# Tuning a minibinder against a bacterial YjbQ family protein

Our target is a bacterial YjbQ family protein: MHKLAVQTERKTQLLDITAEVGQAVKGAAGGAAVVFVPHTTAGIVLQASGEGATAVAADLEAALEQLVDEAWSWQHTTEGDRNPWAHVRSALTASSITIPLEDGELALGDLQTIFLCEFEGPRERKIYVTVI

We start from this 94-residue minibinder: GARERFRRLVRLLYRRFSDEASVFYNLARGYVKVIVVEPAEDDDDEVVYLFSSLTVYLEGDELKVEESIPPPLSERMKAVLRRAKALVERFIAQ

This is the structural model for those sequences.
Amino acid sequence: MHKLAVQTERKTQLLDITAEVGQAVKGAAGGAAVVFVPHTTAGIVLQASGEGATAVAADLEAALEQLVDEAWSWQHTTEGDRNPWAHVRSALTASSITIPLEDGELALGDLQTIFLCEFEGPRERKIYVTVI
Amino acid sequence: GARERFRRLVRLLYRRFSDEASVFYNLARGYVKVIVVEPAEDDDDEVVYLFSSLTVYLEGDELKVEESIPPPLSERMKAVLRRAKALVERFIAQ
């Protein structure tokens, strides 16, 4: 298992980690990579890369913020707790994805991009990559 | 046009940084990323790979810059990314 660390720069951010994951699995013997986000206020998605690397990411950032209203009545509000909407936004995405490997390379479609979804940034976030 | 300008930037970044960083690019999607990786330890038995990066992407006719720089950053990682950022900023200003 490879443990990666990346830095997010905004409260809500979809960060393209495709190159980082690809570098971590390069040349590995195995049929698939499991990419896991070990955080309750972050997630992972596979989505299209439009014109420029983050055009779809900006749309998703806006949509996910809009779908979960921070002004709702929240139970998770005690001092020191994380933002409750970040937990819900995380639950709307995945905690892990599995990507086939072909000759030590991620078998992603032409437009598929691996996005780390940050919902309580900026933060250092870990990503676990296991080849199986 | 904007695509040709972007290709020149990609060639420049690759030429200047491919020996000390990973330069990942996709010309069709209009993006280039300079990646510096260093191992660190989270605890006694665990190696964590710290990824820092500078990304330039083409959005319409504009070049946009995005950084991912984990603290603490080693002097080597700082030097590489600062030089890459300075090069990109000069390129955009032309």

Nothing here is measured in a lab: the structures are computed, and so is the verdict on each mutation.

Let's begin with the site. The binder's third strand pairs with a target strand, its Y49 and F51 making backbone hydrogen bonds along target K3 and A5. Next door, the binder's sheet rests against a target helix carrying A19 and E20. One binder loop reaches target T113, and another target Q7.

We compare each variant with the incumbent, the best design so far.

## 1. Y57F

Y57F leaves predicted binding about the same. In the binder's third strand, Y57 rests on target T54, while phenylalanine, lacking the hydroxyl, finds no lasting partner. Binder I69 gains a backbone hydrogen bond to target E9. We keep the starting design.

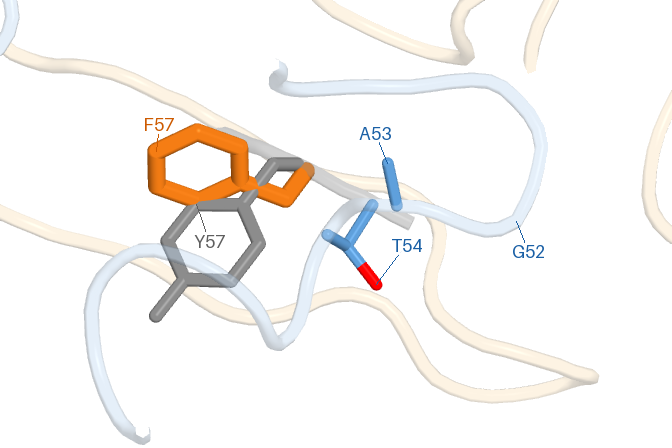
Y57F near target T54, with the old side chain gray, the new one orange and target residues blue. Dashes in these pictures mark polar contacts in a single prediction; a bond that most other predictions lack is treated as absent in the text.

## 2. R29K+V48F+P71G

R29K+V48F+P71G is predicted to impair binding severely. Beforehand, binder R29 hydrogen-bonds to target T113, V48 lies against target K3 and A5, and P71 grazes target Q7 and E124. Afterwards the binder cannot be placed reliably, and we cannot single out a culprit.

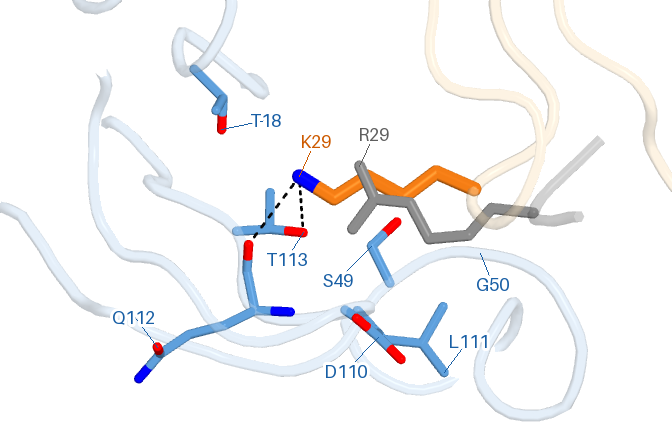
R29K near target S49, L111 and T113.

## 3. K33H

With K33H, predicted binding falls sharply. From the binder's second strand, K33 hydrogen-bonds to the backbone of target D16 and forms a salt bridge with target E20. Histidine, shorter and mostly uncharged, probably cannot do both jobs, and no convincing complex emerges.

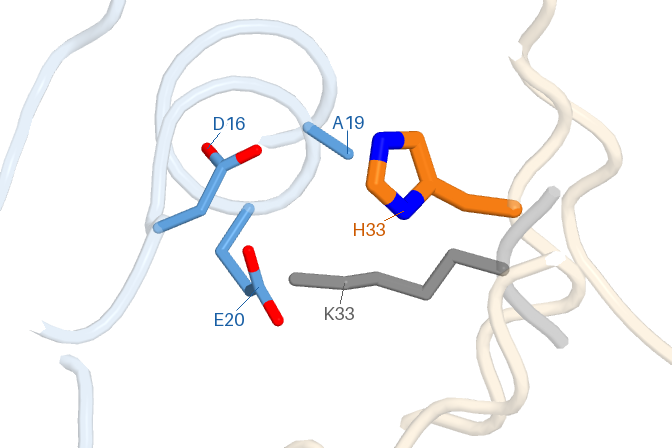
K33H beside target D16, A19 and E20.

## 4. P70L

P70L is predicted to improve binding. Proline in this binder loop contacts only target Q7; leucine also reaches target A5, V6 and E124. That broader packing plausibly explains the gain. Elsewhere, binder R29 gains a hydrogen bond to the backbone of target D110, and binder E66 loses one to target Q13. This becomes the incumbent.

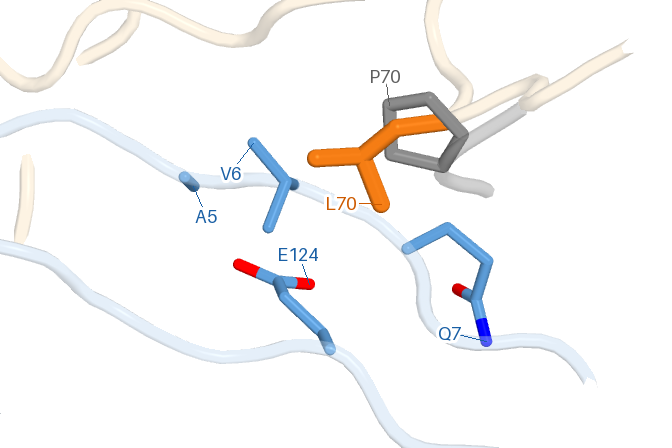
P70L with target A5, V6, Q7 and E124.

## 5. K33L+V37Y+E59N

We expect K33L+V37Y+E59N to impair binding greatly. The binder's placement becomes uncertain. Its V37 and E59 only skim target Q23 and T54, so suspicion falls on K33L, whose hydrocarbon side chain cannot form lysine's polar bonds. The other mutations may contribute too.

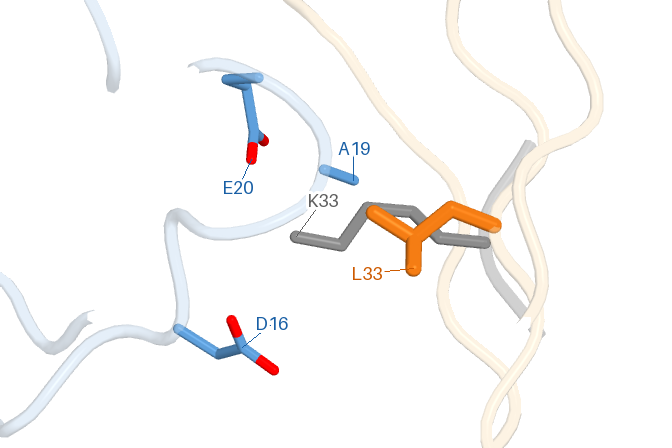
K33L near target D16, A19 and E20.

## 6. V48R

V48R is predicted to impair binding badly. Yet this third-strand arginine retains valine's contact with target K3 and adds a salt bridge to target E124. Binder R29 does lose its bond to target D110. Perhaps a long side chain fits poorly here, but the contacts hardly explain so large a drop.

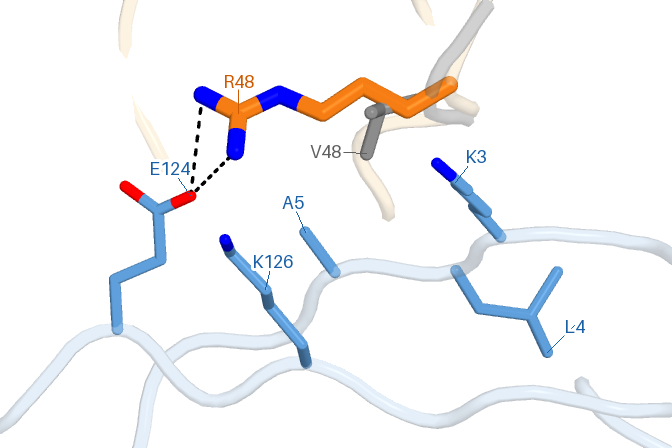
V48R among target K3, E124 and K126.

## 7. S22E

S22E makes little difference to predicted binding. In the binder's first strand, serine's hydrogen bond to target Q23 gives way to packing there and a salt bridge with target K26. These may be comparable interactions. The incumbent stays.

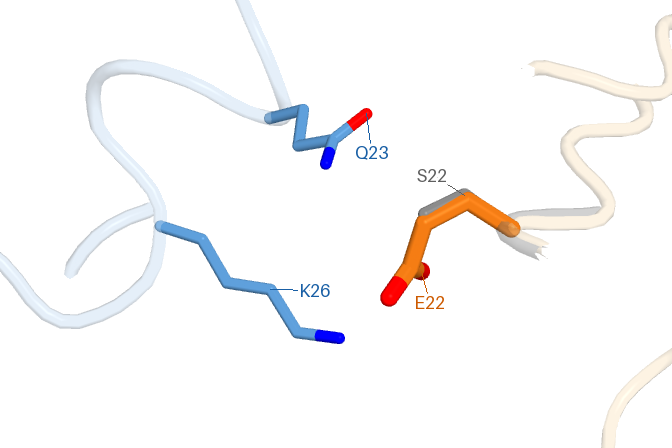
S22E beside target Q23 and K26.

## 8. Y49P

For Y49P, the prediction is severely impaired binding. Binder Y49 pairs, backbone to backbone, with target K3 and A5. Proline has no amide hydrogen to donate and distorts strands, which likely explains why the binder no longer docks convincingly.

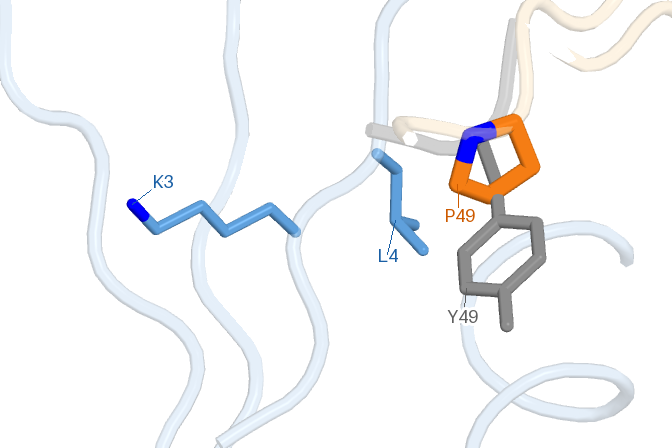
Y49P next to target K3 and L4.

## 9. A28Y+R29S+S68R

A28Y+R29S+S68R is predicted to impair binding. In the binder loop, Y28 reaches target D110, but S29 exchanges arginine's contacts with target G50, D110 and L111 for a hydrogen bond to the backbone of target S49. Binder R68 lies against target Q7 and L15, giving up serine's bond to the Q7 backbone. The new contacts apparently fail to repay the losses.

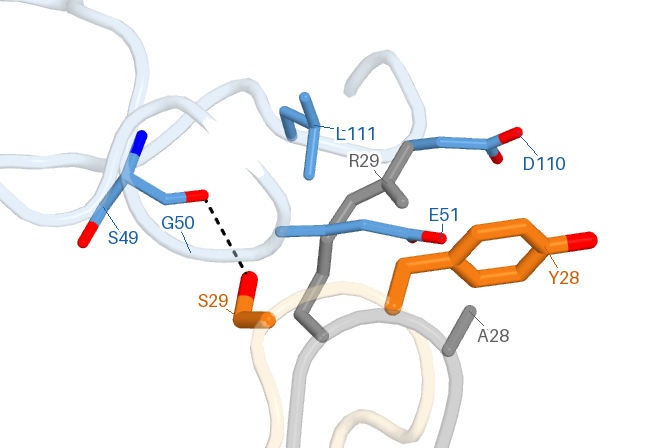
R29S and A28Y near target S49, D110 and L111.

## 10. I35L

Predicted binding improves with I35L. From the binder's second strand, both side chains sit against target A19 and E20, so the contacts offer no clear reason. Leucine branches farther from the backbone and may fit the helix surface better. We carry it forward alongside P70L.

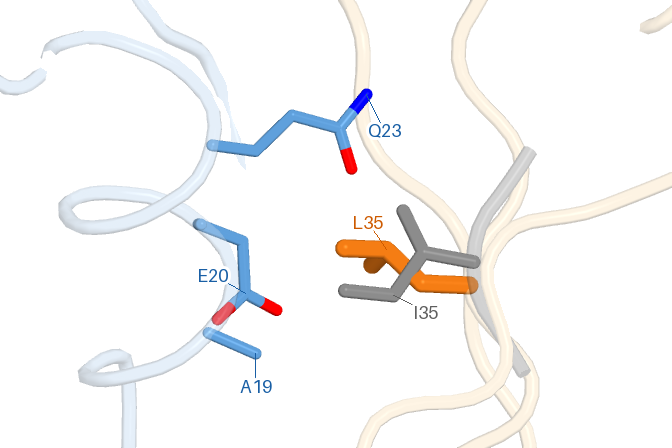
I35L with target A19, E20 and Q23.

## 11. Y31N+V47S+V48K

Together, Y31N+V47S+V48K are expected to impair binding. Binder position 31 loses most of its contact with target D16, as does position 48 with target K3; position 47 stays marginal. Thinner packing could be responsible, as could removing three residues that favor strands.

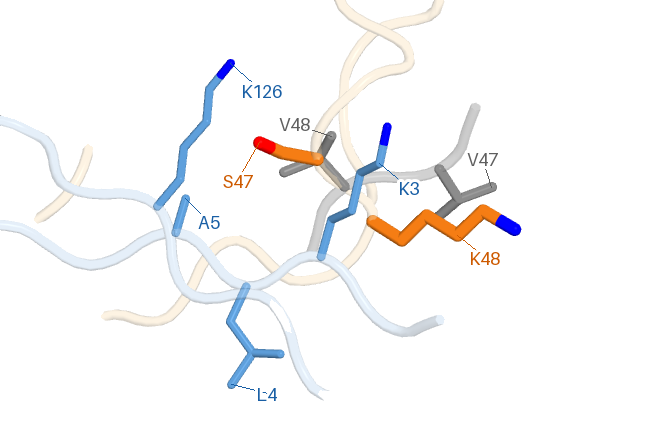
V48K and V47S near target K3, L4 and A5.

## 12. E67D

E67D brings a large predicted loss of binding. E67, in the binder's fourth strand, only brushes target E9, yet with aspartate the complex becomes uncertain. Contacts don't explain this; aspartate's poor suitability for strands might.

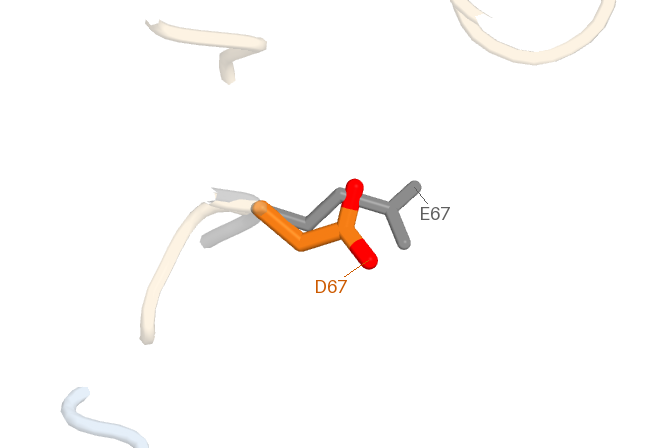
E67D, with the variant laid onto the incumbent's pose and no target residue close enough to draw.

## 13. R29Y+V48E+E67Y

R29Y+V48E+E67Y is predicted to impair binding. Binder Y29 spreads beyond arginine's contact with target L111 to S49, G50, E51 and D110. Binder E48 adds a backbone bond to target K3, and Y67 stays peripheral. However, binder D42 and E46 lose their salt bridges to target K3, with E46 turning to target K126. That rearrangement may outweigh the gains.

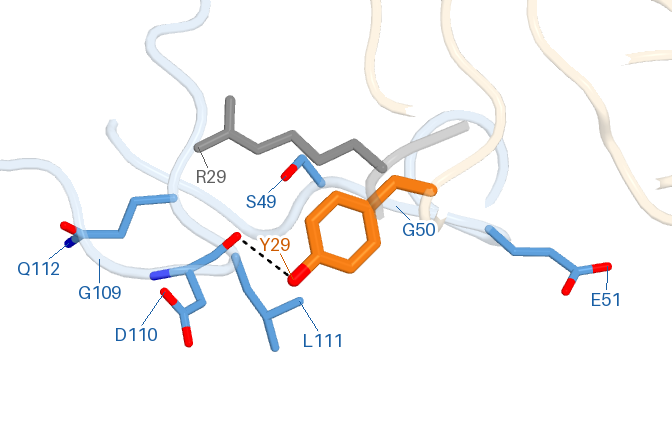
R29Y among target S49, G50, E51, D110 and L111.

## 14. K33E

K33E strongly impairs predicted binding. The binder loses lysine's bonds to target D16 and E20, and puts a negative charge beside E20. Repulsion probably adds to the damage, but histidine's result suggests that losing lysine is costly enough.

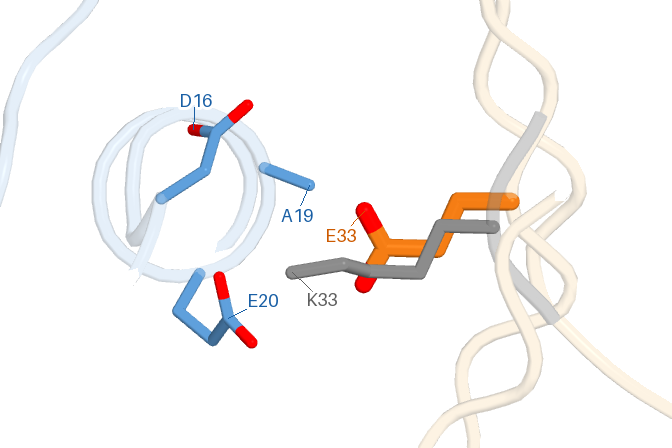
K33E beside target D16, A19 and E20.

## 15. E67P

E67P is expected to impair binding heavily. There is little contact with target E9 to lose, yet no dependable binding arrangement remains. Proline, like aspartate, suits strands poorly, so the trouble may lie in the binder's own sheet.

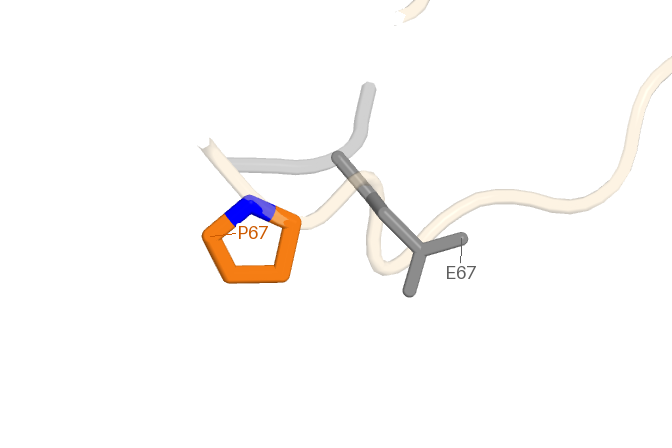
E67P, with no target residue near enough to draw.

## 16. R29K+D43E+P72N

R29K+D43E+P72N is predicted to improve binding. All three sit in binder loops. K29 keeps arginine's contact with target L111, adds target S49, and hydrogen-bonds to target T113 and the Q112 backbone. Binder E43 and N72 come just within reach of target K126 and E124, respectively. Lysine's contacts are suggestive, but no variant isolates it, and it also appears in unsuccessful variant 2. All three mutations join the incumbent.

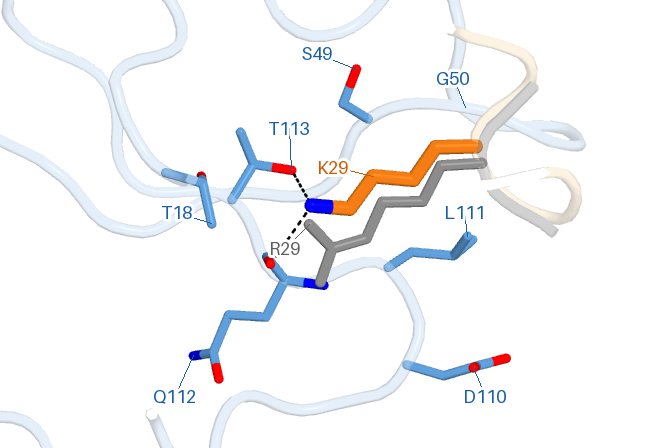
R29K with target S49, L111, Q112 and T113.

## 17. E43A+L50S+E67R

Binding is predicted to suffer with E43A+L50S+E67R. Binder position 43 loses its faint contact with target K126, while 50 and 67 still only graze target A5 and E9. Such small interface changes leave the result unexplained.

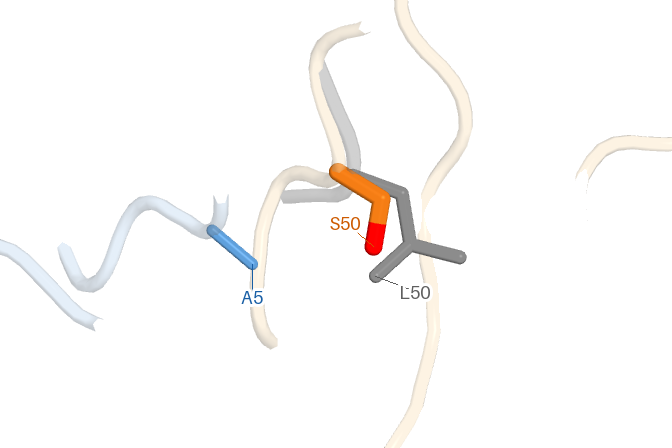
L50S near target A5.

## 18. A28K

A28K leaves predicted binding essentially level. Alanine in this binder loop skims target G50 and L111, whereas lysine forms a salt bridge with target D110. The cost of shedding water may cancel the attraction. We keep the incumbent.

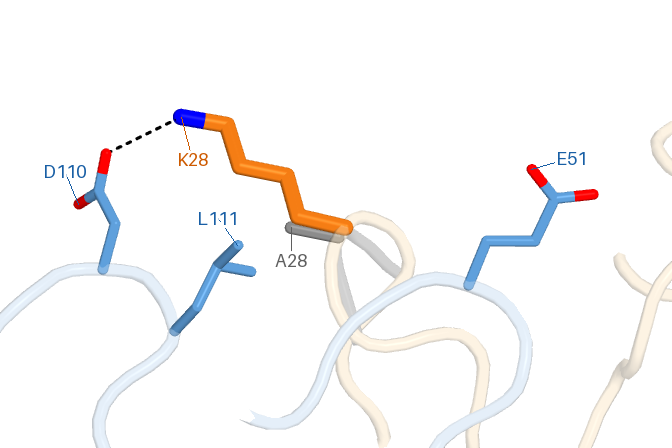
A28K near target E51, D110 and L111.

## 19. E67K

With E67K, predicted binding holds steady. The binder's lysine makes fuller contact with target E9 than glutamate does, to no evident benefit, so it is not retained. Tolerating a charge reversal suggests that backbone shape matters more here than charge.

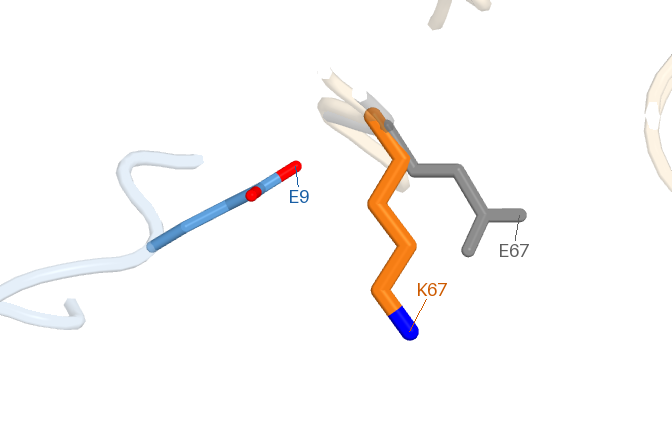
E67K beside target E9.

## What this target wants

The best design carries R29K+I35L+D43E+P70L+P72N: GARERFRRLVRLLYRRFSDEASVFYNLAKGYVKVLVVEPAEDEDDEVVYLFSSLTVYLEGDELKVEESILPNLSERMKAVLRRAKALVERFIAQ

It is predicted to bind far better than the start, with a confidently modelled interface.

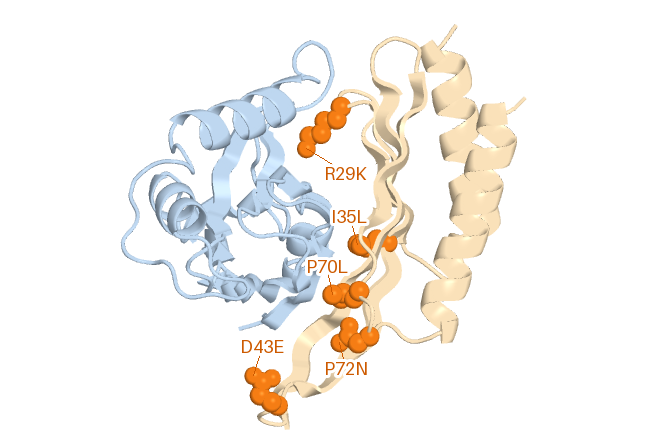
The final complex, with the target pale blue, the binder pale orange and side chains that differ from the start as orange spheres.

So what do the predictions favor? First, an intact binder strand, with Y49 and F51 pairing along target K3 and A5. Second, lysine at binder position 33, reaching target D16 and E20. Third, leucine at binder positions 35 and 70, one against the target helix and the other across target A5, V6, Q7 and E124; each helps as a single mutation.

Less certainly, they favor lysine at binder position 29, compact valine at 48, and acidic residues at 42 and 46 facing the target's K3 and K126 patch.

They argue against replacing binder K33, and against proline at 49, arginine at 48, or aspartate or proline at 67. Nor do they reward a salt bridge for its own sake: new ones from binder positions 22, 28 and 48 bring no predicted gain.